# Mutating a minibinder against a TIGR02444 family protein

The target is a TIGR02444 family protein from Cellvibrionales.

Target sequence: MTDSDETPLWLFSLKFYSLEGVRESLLACQDCSGANINIVLFMLWIAPHRRVLSLDEVREIVSLTRSWSKNVVFPLRKIRQSLKKTEEGIVAKDSALLREKIKMLELEAEKIEQRALFEAYDINCIGKLGLETGATAKANLKIYEQLLKAPFPEPNLEFIVETISRGLH

Starting binder sequence: QLSDAQLDEAIERFLERLREARRGNEDALEAMAEASEEADDDDDDDDDDGSIWDWVVRQIRQIAKEMQ

In silico complex, binder last:
């Protein structure tokens, strides 16, 4: 049934990522800062619940996802990317259908990562009660930023914070 | 531009298509492959470089276009 495969975090992620401008902003954050998109989505999902995280809690979240991302998600992505061009001697239709199956597996690996985040933390207990949605989102993302290779591009951070502030409902 | 209701419906259809493809429904898998091919027509080769989420958004947008 849907209860095992589709967490509230997952459903939020599908909706939020599909909003105008969000895809580009999240991709810029990943590309410029090295951010894990699932961690950013988690921060945005908890923001309406006004949960402000400590640096130690953000470190735990990063640590929770590190091995799965490195050993499962990233290798699947590399295979997907390799299959973009059909290998010599391979029937193109067969290669394209395999690539679609790899995409589904990569997405499943992303869902598993999100489930780990969703189940590891009680949204009513994690962190401390903070300010309104936008301020909470910004606070958490600025804390995560401290652990990244480079800061978030400011225009993209501002857009993401403004977007979650308007709500999904 | 998609209304909130149109987006919700497109997401629901994407999730159903994904479930059917996972169960081995070849028509669902073919539909997803066709949506991917249309998205790749005019691109440089970079829509798949970062995250699978780009593929997800394109699937949803293609479904929304088909609903028109």
């Amino acid at each position: 049934m849907t209860d095992s495969d589709e967490t509230p975090l997952w459903l939020f992620s599908l909706k939020f990522y599909s909003l105008e401008g969000v895809r580009e902003s999240l991709l810029a954050c990943q590309d410029c800062s090295g951010a894990n998109i699932n961690i950013v989505l988690f921060m945005l999902w908890i923001a309406p619940h006004r949960r402000v995280l400590s640096l130690d809690e953000v470190r735990e979240i990063v640590s929770l996802t590190r091995s799965w991302s490195k050993n499962v998600v990233f290798p699947l992505r590399k295979i997907r990317q390799s299959l973009k061009k059909t290998e010599e001697g391979i029937v193109a239709k067969d290669s394209a259908l395999l690539r679609e199956k790899i995409k589904m597996l990569e997405l499943e690996a992303e869902k598993i990562e999100q489930r780990a985040l969703f189940e590891a933390y009680d949204i009513n207990c994690i962190g401390k009660l903070g300010l309104e949605t936008g301020a909470t989102a910004k606070a958490n993302l600025k804390i995560y930023e401290q652990l990244l290779k480079a800061p978030f591009p400011e225009p993209n951070l501002e857009f993401i914070v403004e977007t979650i502030s308007r709500g999904l409902h | 531009q998609l209304s909130d209701a149109q987006l919700d419906e497109a997401i629901e259809r994407f999730l159903e298509r994904l479930r059917e493809a996972r169960r081995g429904n070849e028509d669902a898998l073919e539909a997803m492959a066709e949506a991917s091919e249309e998205a790749d027509d005019d691109d440089d080769d970079d829509d798949d470089d970062g995250s699978i989420w780009d593929w997800v958004v394109r699937q949803i947008r293609q479904i929304a276009k088909e609903m028109q």

All structures and binding outcomes here are computed predictions, with no experiment behind them.

## Candidate 1

We mutate binder Ala33 to Glu and Ile52 to Trp. Ala33, in helix 2, rests on target Glu100; Ile52, in helix 3, sits against target Lys103, Glu106, Leu107 and Glu110.

The pair is predicted to weaken binding greatly, so the starting design remains the incumbent. Glu33 pairs with target Lys93 and Trp52 reaches target Trp10, but the binder's loop loses backbone hydrogen bonds to target Gln81 and Lys84. The bulky indole may displace that neighboring loop.

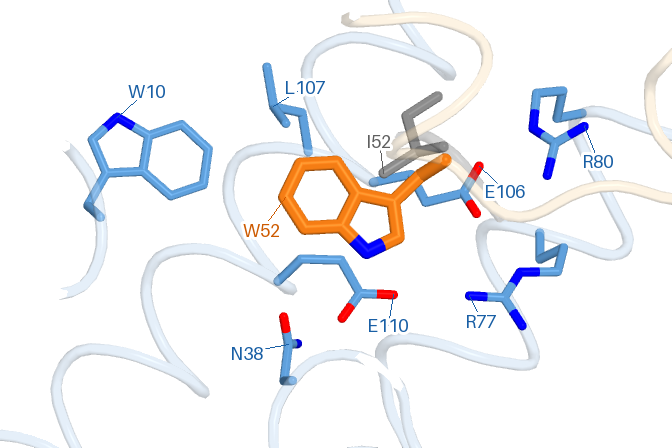
Ile52 to Trp near target Trp10, Glu106 and Glu110, with the old side chain gray, the new one orange and target residues blue. These views use one predicted model apiece and draw its polar contacts as dashes; only those that persist from model to model count as bonds in the text.

## Candidate 2

Next come Arg22 to Lys and Asp54 to Met. Arg22, in helix 1, forms salt bridges with target Asp5 and Glu108, while Asp54, in helix 3, pairs with target Arg23.

The mutations are predicted to be harmless, but are not kept. Lysine preserves the bridge to target Glu108, and methionine lies along target Arg23 and Leu27, perhaps making up in packing for the lost charge pairs.

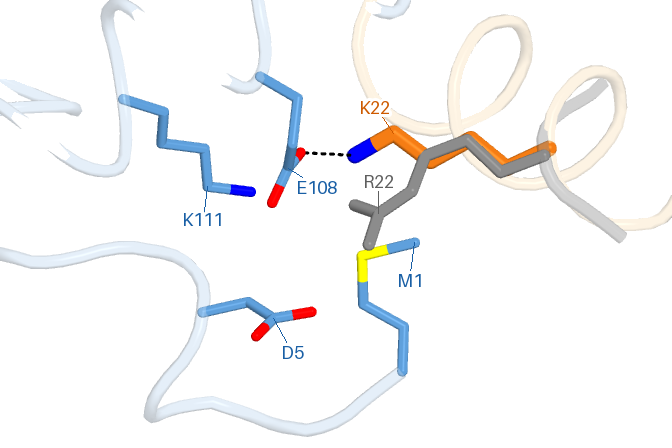
Arg22 to Lys, with target Asp5, Glu108 and Lys111.

## Candidate 3

Ala33 to Val and Val56 to Phe enlarge nonpolar binder residues that touch target Glu100 and Leu107, respectively.

This candidate ranks higher and becomes the incumbent. Val33 stays on target Glu100, Phe56 reaches from helix 3 to target Leu14, and binder Trp55 gains contact with target Met104. Fuller hydrophobic packing probably helps, though neither mutation can take the credit alone.

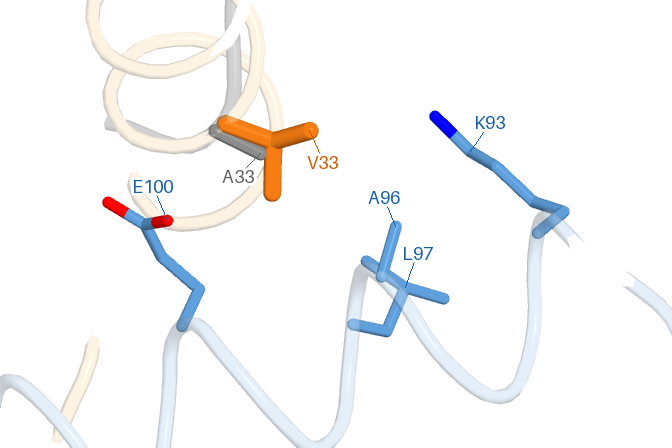
Ala33 to Val beside target Ala96, Leu97 and Glu100.

## Candidate 4

The mutations are Gln6 to Glu, Trp53 to Tyr and Trp55 to Ala. Gln6 has no stable partner. In helix 3, Trp53 occupies a target pocket lined by Trp10, Leu14, Tyr17, Ile37 and Leu41; Trp55 covers target Lys103, Met104 and Leu107 and hydrogen-bonds to Glu100.

The result is far inferior by the score. Tyr53 finds hydrogen bonds to target Asn38 and Gln114, but Ala55 only grazes target Lys103. I suspect the loss of the broad indole surface at 55.

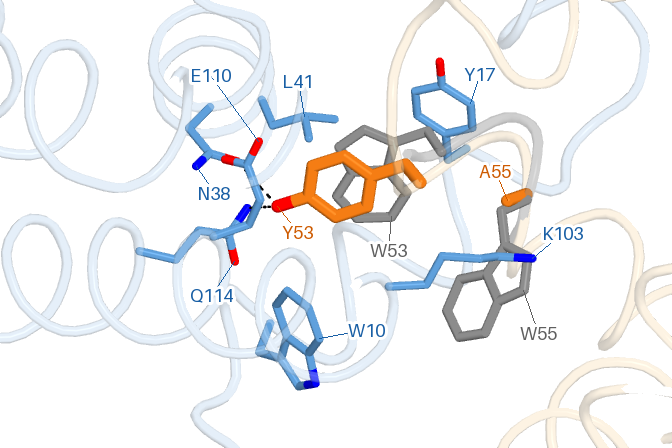
Trp53 to Tyr and Trp55 to Ala, with target Trp10, Asn38, Lys103 and Gln114.

## Candidate 5

Here we have Leu15 to Tyr, Ile52 to Arg and Trp53 to Leu. Leu15, in helix 1, touches target Leu14, Ile52 lies against the target helix bearing Leu107, and Trp53 fills the pocket.

The combination is computed to be unfavorable. Arg52 pairs with target Glu106 but approaches the like-charged Arg80. Leu53 no longer reaches target Ile37 or Leu41, and Tyr15 makes only glancing contacts. Repulsion and an underfilled pocket could both contribute.

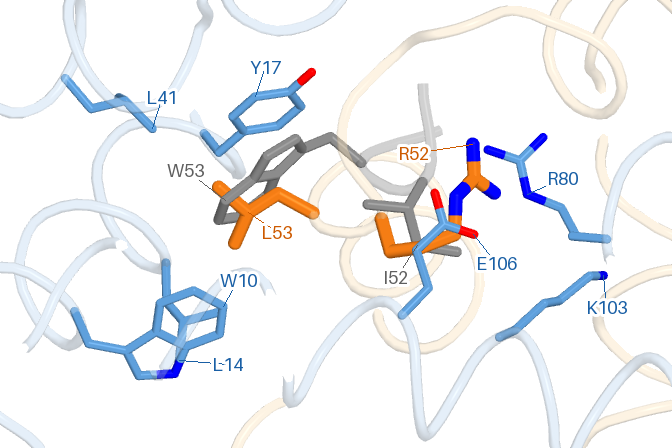
Trp53 to Leu and Ile52 to Arg among target Trp10, Leu41, Arg80 and Glu106.

## Candidate 6

This candidate combines Asp4 to Val, Met32 to Glu and Gly50 to Ser. Asp4 pairs with target Lys15, Met32 contacts target Glu100 and Met104, and the loop's Gly50 makes a backbone hydrogen bond to target Arg77.

It ranks far lower. Val4 cannot form the salt bridge, Glu32 leaves target Met104 and sets a negative charge beside Glu100, and the backbone bond at 50 switches to target Gln30. Any of these might be costly.

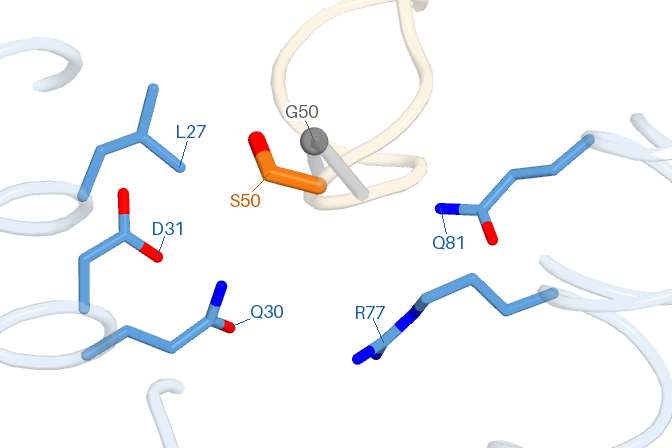
Gly50 to Ser, with target Gln30 and Arg77.

## Candidate 7

Within binder helix 1, Asp4 to Glu and Leu15 to Pro alter the partners of target Lys15 and Leu14.

Predicted binding weakens sharply. Glu4 retains the charge without holding the salt bridge, and Pro15 merely brushes target Glu6. Proline lacks the amide hydrogen a helix needs, so it may distort the backbone as well as remove packing.

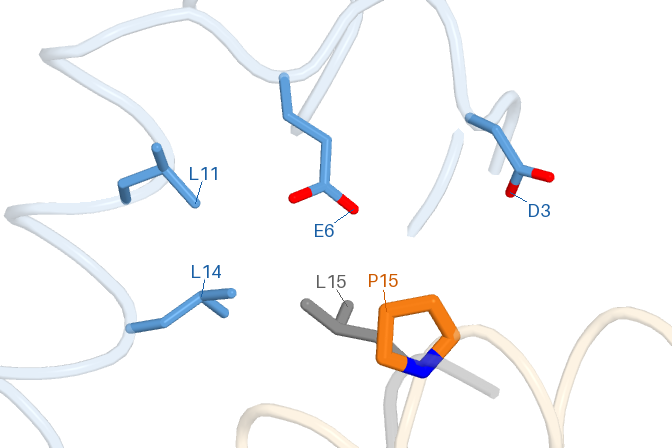
Leu15 to Pro near target Glu6, Leu11 and Leu14.

## Candidate 8

Leu7 to Lys and Leu15 to Ala replace helix 1 leucines resting on target Ser18 and Leu14.

Together they are predicted to be harmful. Lys7 skims the surface, Ala15 has no lasting contact, and binder Asp4 loses its bridge to target Lys15. Alanine suits a helix, so lost packing seems likelier than a damaged fold.

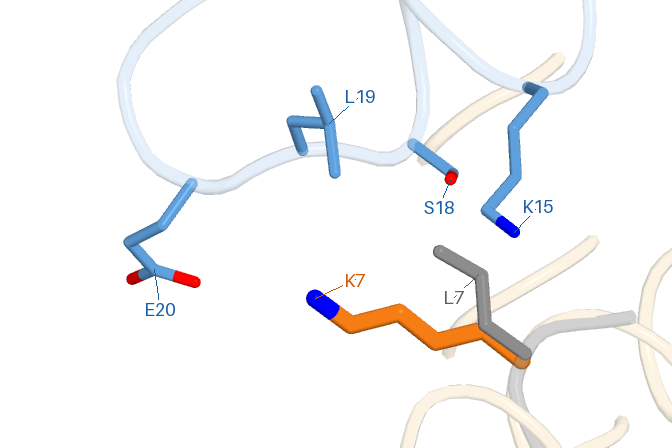
Leu7 to Lys beside target Lys15, Ser18 and Leu19.

## Candidate 9

We try Asp49 to Asn and Trp55 to Tyr. The loop's Asp49 hardly meets target Gln81, whereas Trp55 spans target Glu100, Lys103, Met104 and Leu107.

The change is computed to be strongly unfavorable. Asn49 remains peripheral. Tyr55 keeps the hydrogen bond to target Glu100 but loses Met104 and Leu107, suggesting that tryptophan's nonpolar reach matters more than that bond.

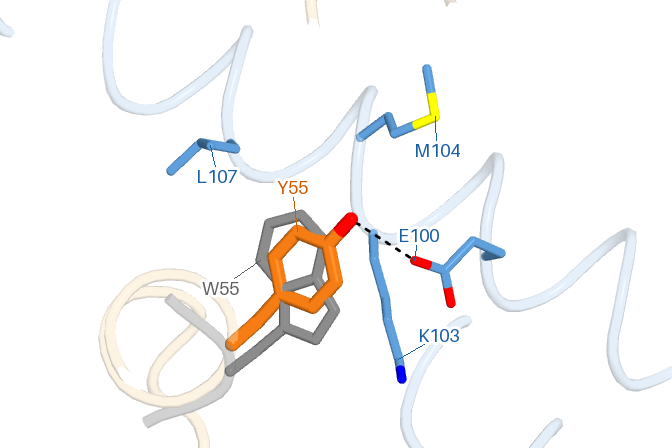
Trp55 to Tyr, with target Glu100, Lys103, Met104 and Leu107.

## Candidate 10

Arg22 to Lys returns, now with Trp55 to Glu. Arg22 pairs with target Glu108, and Trp55 covers the target's Met104 and Leu107 patch.

This ranks far below the incumbent. Glu55 forms salt bridges with target Arg80 and Lys103 but abandons the patch, and binder Phe56 loses target Leu14. Lys22 keeps its bridge and appeared tolerable earlier, which points toward position 55.

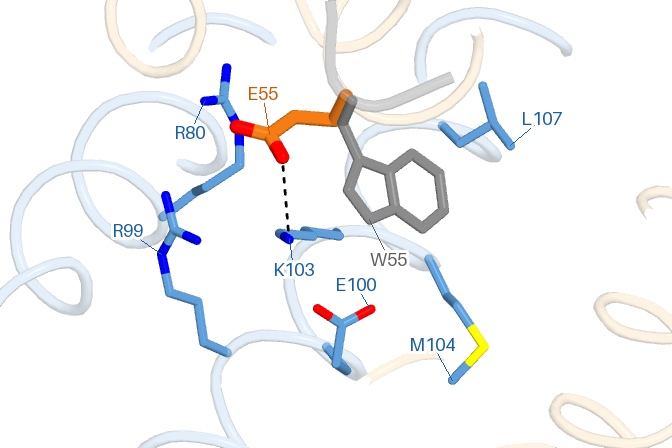
Trp55 to Glu among target Arg80, Lys103, Met104 and Leu107.

## Candidate 11

The mutations are Arg22 to Trp, Glu30 to Val and Ser51 to Gly. Arg22 and Glu30 bridge to target Glu108 and Lys93, respectively; Ser51 lightly touches target Tyr17 and Arg80.

The ranking is essentially unchanged, and the incumbent stays. Trp22 lies on target Met104, Leu105 and Glu108, while Val30 and Gly51 make little or no contact. Either those bridges are dispensable or the new packing offsets their loss.

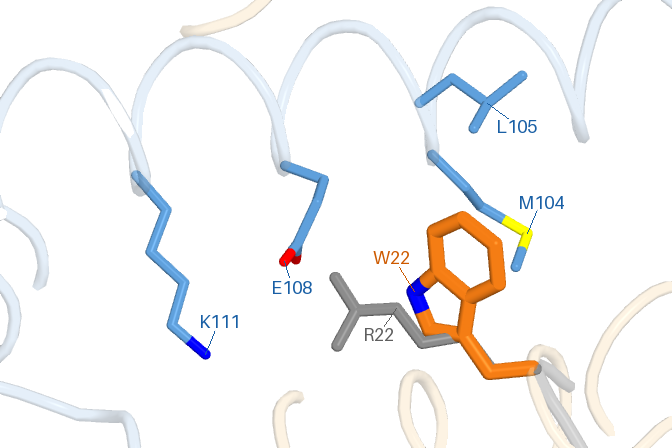
Arg22 to Trp, with target Met104, Leu105 and Glu108.

## Candidate 12

Now we combine Phe14 to Glu, Ile52 to Leu and Phe56 to Ile. Binder Phe14 and Ile52 both touch target Leu107, and Phe56 meets target Leu14.

The set is predicted to be very harmful. Glu14 disengages, Leu52 trades target Glu110 for Arg80, and binder Trp55 loses target Leu107. Although Ile56 touches both target leucines, the overall loss of aromatic packing may loosen the interface.

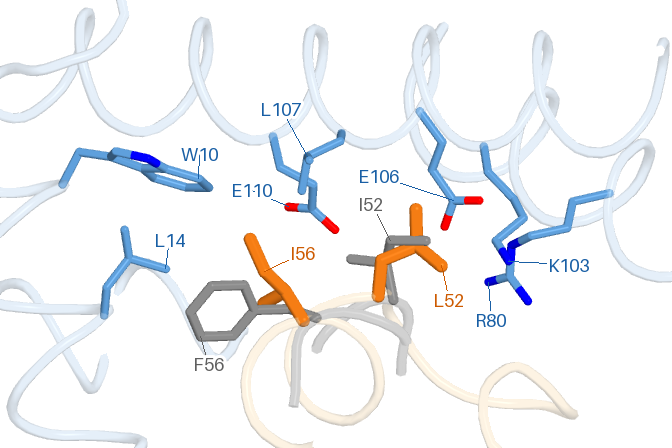
Ile52 to Leu and Phe56 to Ile near target Leu14, Arg80, Leu107 and Glu110.

## Candidate 13

Three binder aspartates change: Asp8 to Glu, Asp47 to Leu and Asp48 to Tyr. Asp8 pairs with target Lys15; the other two, in the loop, graze target Lys84 and Arg80.

By the score, this candidate is inferior. Glu8 keeps the bridge, and neither new loop residue finds a firm partner. The contacts explain little, though removing negative charge near a basic surface may matter.

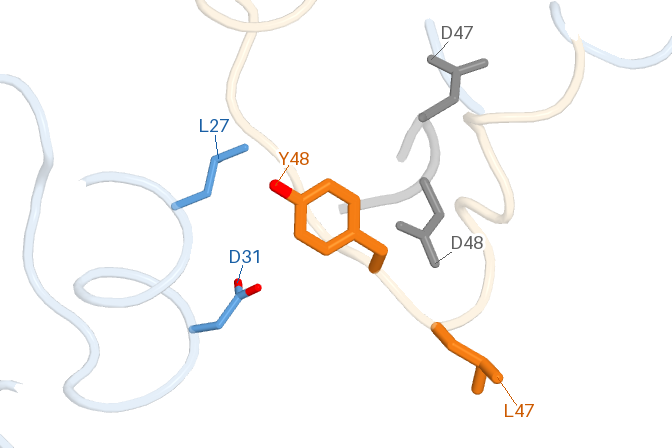
Asp47 to Leu and Asp48 to Tyr near target Leu27 and Asp31, with the old binder superposed on the new pose.

## Candidate 14

Asp4 to Leu changes a partner of target Lys15, and Trp53 to His changes the pocket's occupant.

Binding is predicted to weaken. Leu4 exchanges its salt bridge for packing against target Leu168 and His169. His53 hydrogen-bonds to target Asn38 but loses Trp10, Leu14 and Leu41, so its small, polar ring probably fills the pocket poorly.

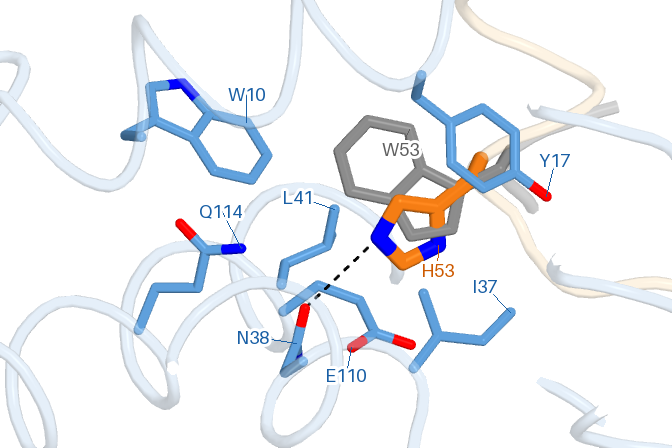
Trp53 to His, with target Trp10, Tyr17, Ile37 and Asn38.

## Candidate 15

Ser36 to Arg and Gly50 to Tyr enlarge two small residues. Ser36, in helix 2, hydrogen-bonds to target Glu100 and Lys103; Gly50 has its backbone bond to target Arg77.

The pair ranks much lower. Tyr50 preserves that backbone bond, but Arg36 loses the serine's hydrogen bonds and sits near target Arg99 and Lys103. Repulsion is plausible, as is strain from replacing a loop glycine.

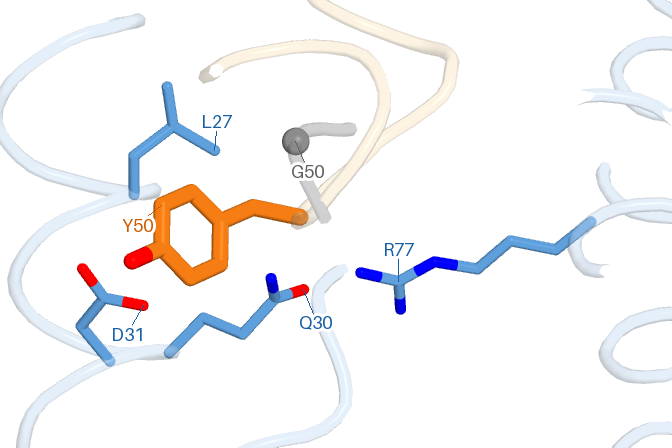
Gly50 to Tyr beside target Gln30, Asp31 and Arg77.

## Candidate 16

We mutate Met32 to Leu, Asp45 to Ile and Trp53 to Tyr. Met32 touches target Glu100 and Met104, the loop's Asp45 has no stable partner, and Trp53 sits in the pocket.

The combination is predicted to strengthen binding and becomes the incumbent. Leu32 keeps the same neighbors, and Ile45 leans on target Arg23. Tyr53 retains most pocket packing while hydrogen-bonding to target Asn38 and Gln114. Binder Asp47 and Asp48 also gain bridges to target Lys103 and Lys84.

Tyrosine seems to suit both the greasy walls and the polar groups of this pocket, although its contribution is not isolated. It made the same hydrogen bonds in candidate 4, which reinforces my suspicion of Ala55 there.

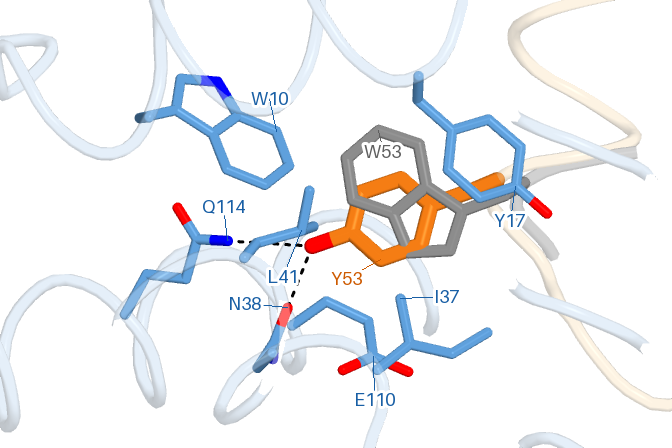
Trp53 to Tyr among target Trp10, Tyr17, Asn38 and Gln114.

## Candidate 17

Next are Asp46 to Val, Asp47 to Thr and Ile52 to Val. In the new incumbent, Asp46 pairs with target Lys84 and Asp47 with target Arg99 and Lys103, while Ile52 nestles between target Arg80 and the Leu107 helix.

The candidate is far inferior by the score. Its placement on the target is too uncertain to read contacts from. Removing loop charges while shortening residue 52 could be responsible, but that is conjecture.

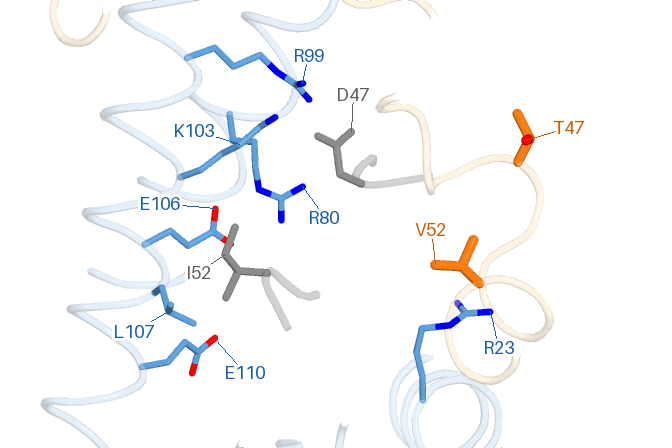
Ile52 to Val and Asp47 to Thr, overlaid on the earlier design's pose, with target Arg80, Arg99, Lys103 and Leu107.

## Candidate 18

This set is Asp8 to Leu, Asp46 to Tyr and Phe56 to Met. The aspartates bridge to target Lys15 and Lys84, respectively, and Phe56 touches target Leu14.

It is computed to be unfavorable. Leu8 rests on target Lys15, Tyr46 on target Arg23, and Met56 on target Leu14 and Tyr17. Both bridges disappear, along with those of binder Asp47, and the new packing apparently does not compensate.

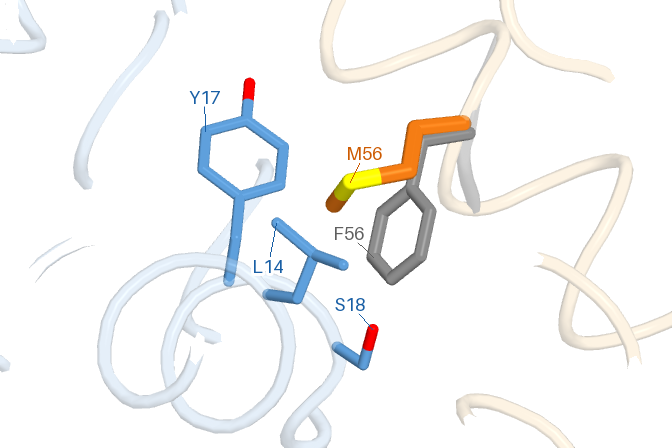
Phe56 to Met near target Leu14, Tyr17 and Ser18.

## Candidate 19

We combine Ala21 to Trp, Gly50 to Phe and Ile52 to Lys. Ala21 touches target Met104, Gly50 bonds to target Arg77, and Ile52 contacts target Arg80, Lys103, Glu106, Leu107 and Glu110.

These are predicted to weaken binding severely. Trp21 adds target Leu105, but the backbone bond at 50 moves to target Gln30, and Lys52 keeps only target Glu110. Its salt bridge there is probably a poor exchange for isoleucine's packing.

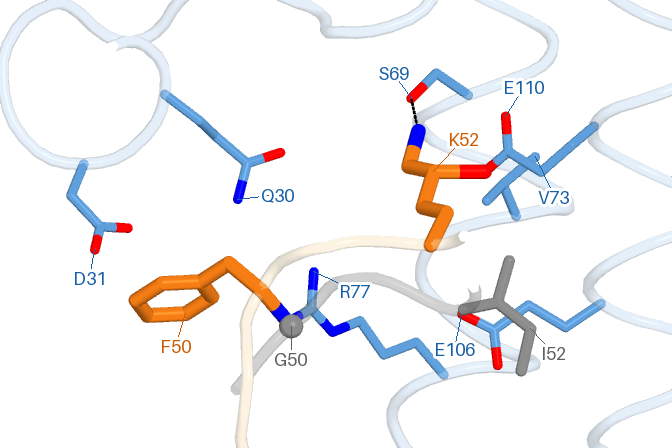
Ile52 to Lys and Gly50 to Phe, with target Gln30, Arg77 and Glu110.

## The final design and what the target favors

The best design is candidate 16, carrying Met32 to Leu, Ala33 to Val, Asp45 to Ile, Trp53 to Tyr and Val56 to Phe. It ranks above the start, with a confidently predicted interface.

Final binder sequence: QLSDAQLDEAIERFLERLREARRGNEDALEALVEASEEADDDDDIDDDDGSIYDWFVRQIRQIAKEMQ

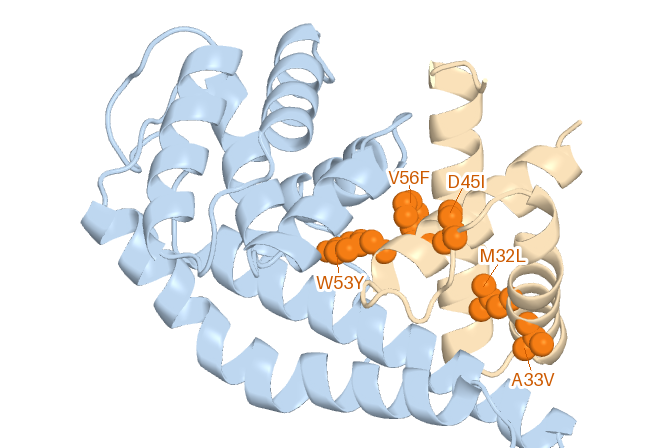
The final complex, with the target pale blue, the binder pale orange and side chains that differ from the start as orange spheres.

Because mutations always came in groups, preferences at single positions are inferences. The predictions favor an interface centered on binder helix 3: isoleucine at 52, a large aromatic at 53 (tyrosine also reaches target Asn38 and Gln114), tryptophan at 55 over target Met104 and Leu107, and phenylalanine at 56 against target Leu14.

Around that center, they favor nonpolar binder residues at 7, 14, 15, 32 and 33, a small hydrogen-bonding residue at 36, and glycine at 50. Aspartates suit positions 4 and 8, facing target Lys15, and 46 to 48, facing target Lys84, Arg99 and Lys103. Binder positions 22, 30, 51 and 54 appear more forgiving.

The predictions argue against shrinking Trp55, underfilling the pocket at 53, replacing Ile52, putting proline in helix 1, placing like charges together, or giving up central hydrophobic packing for a salt bridge.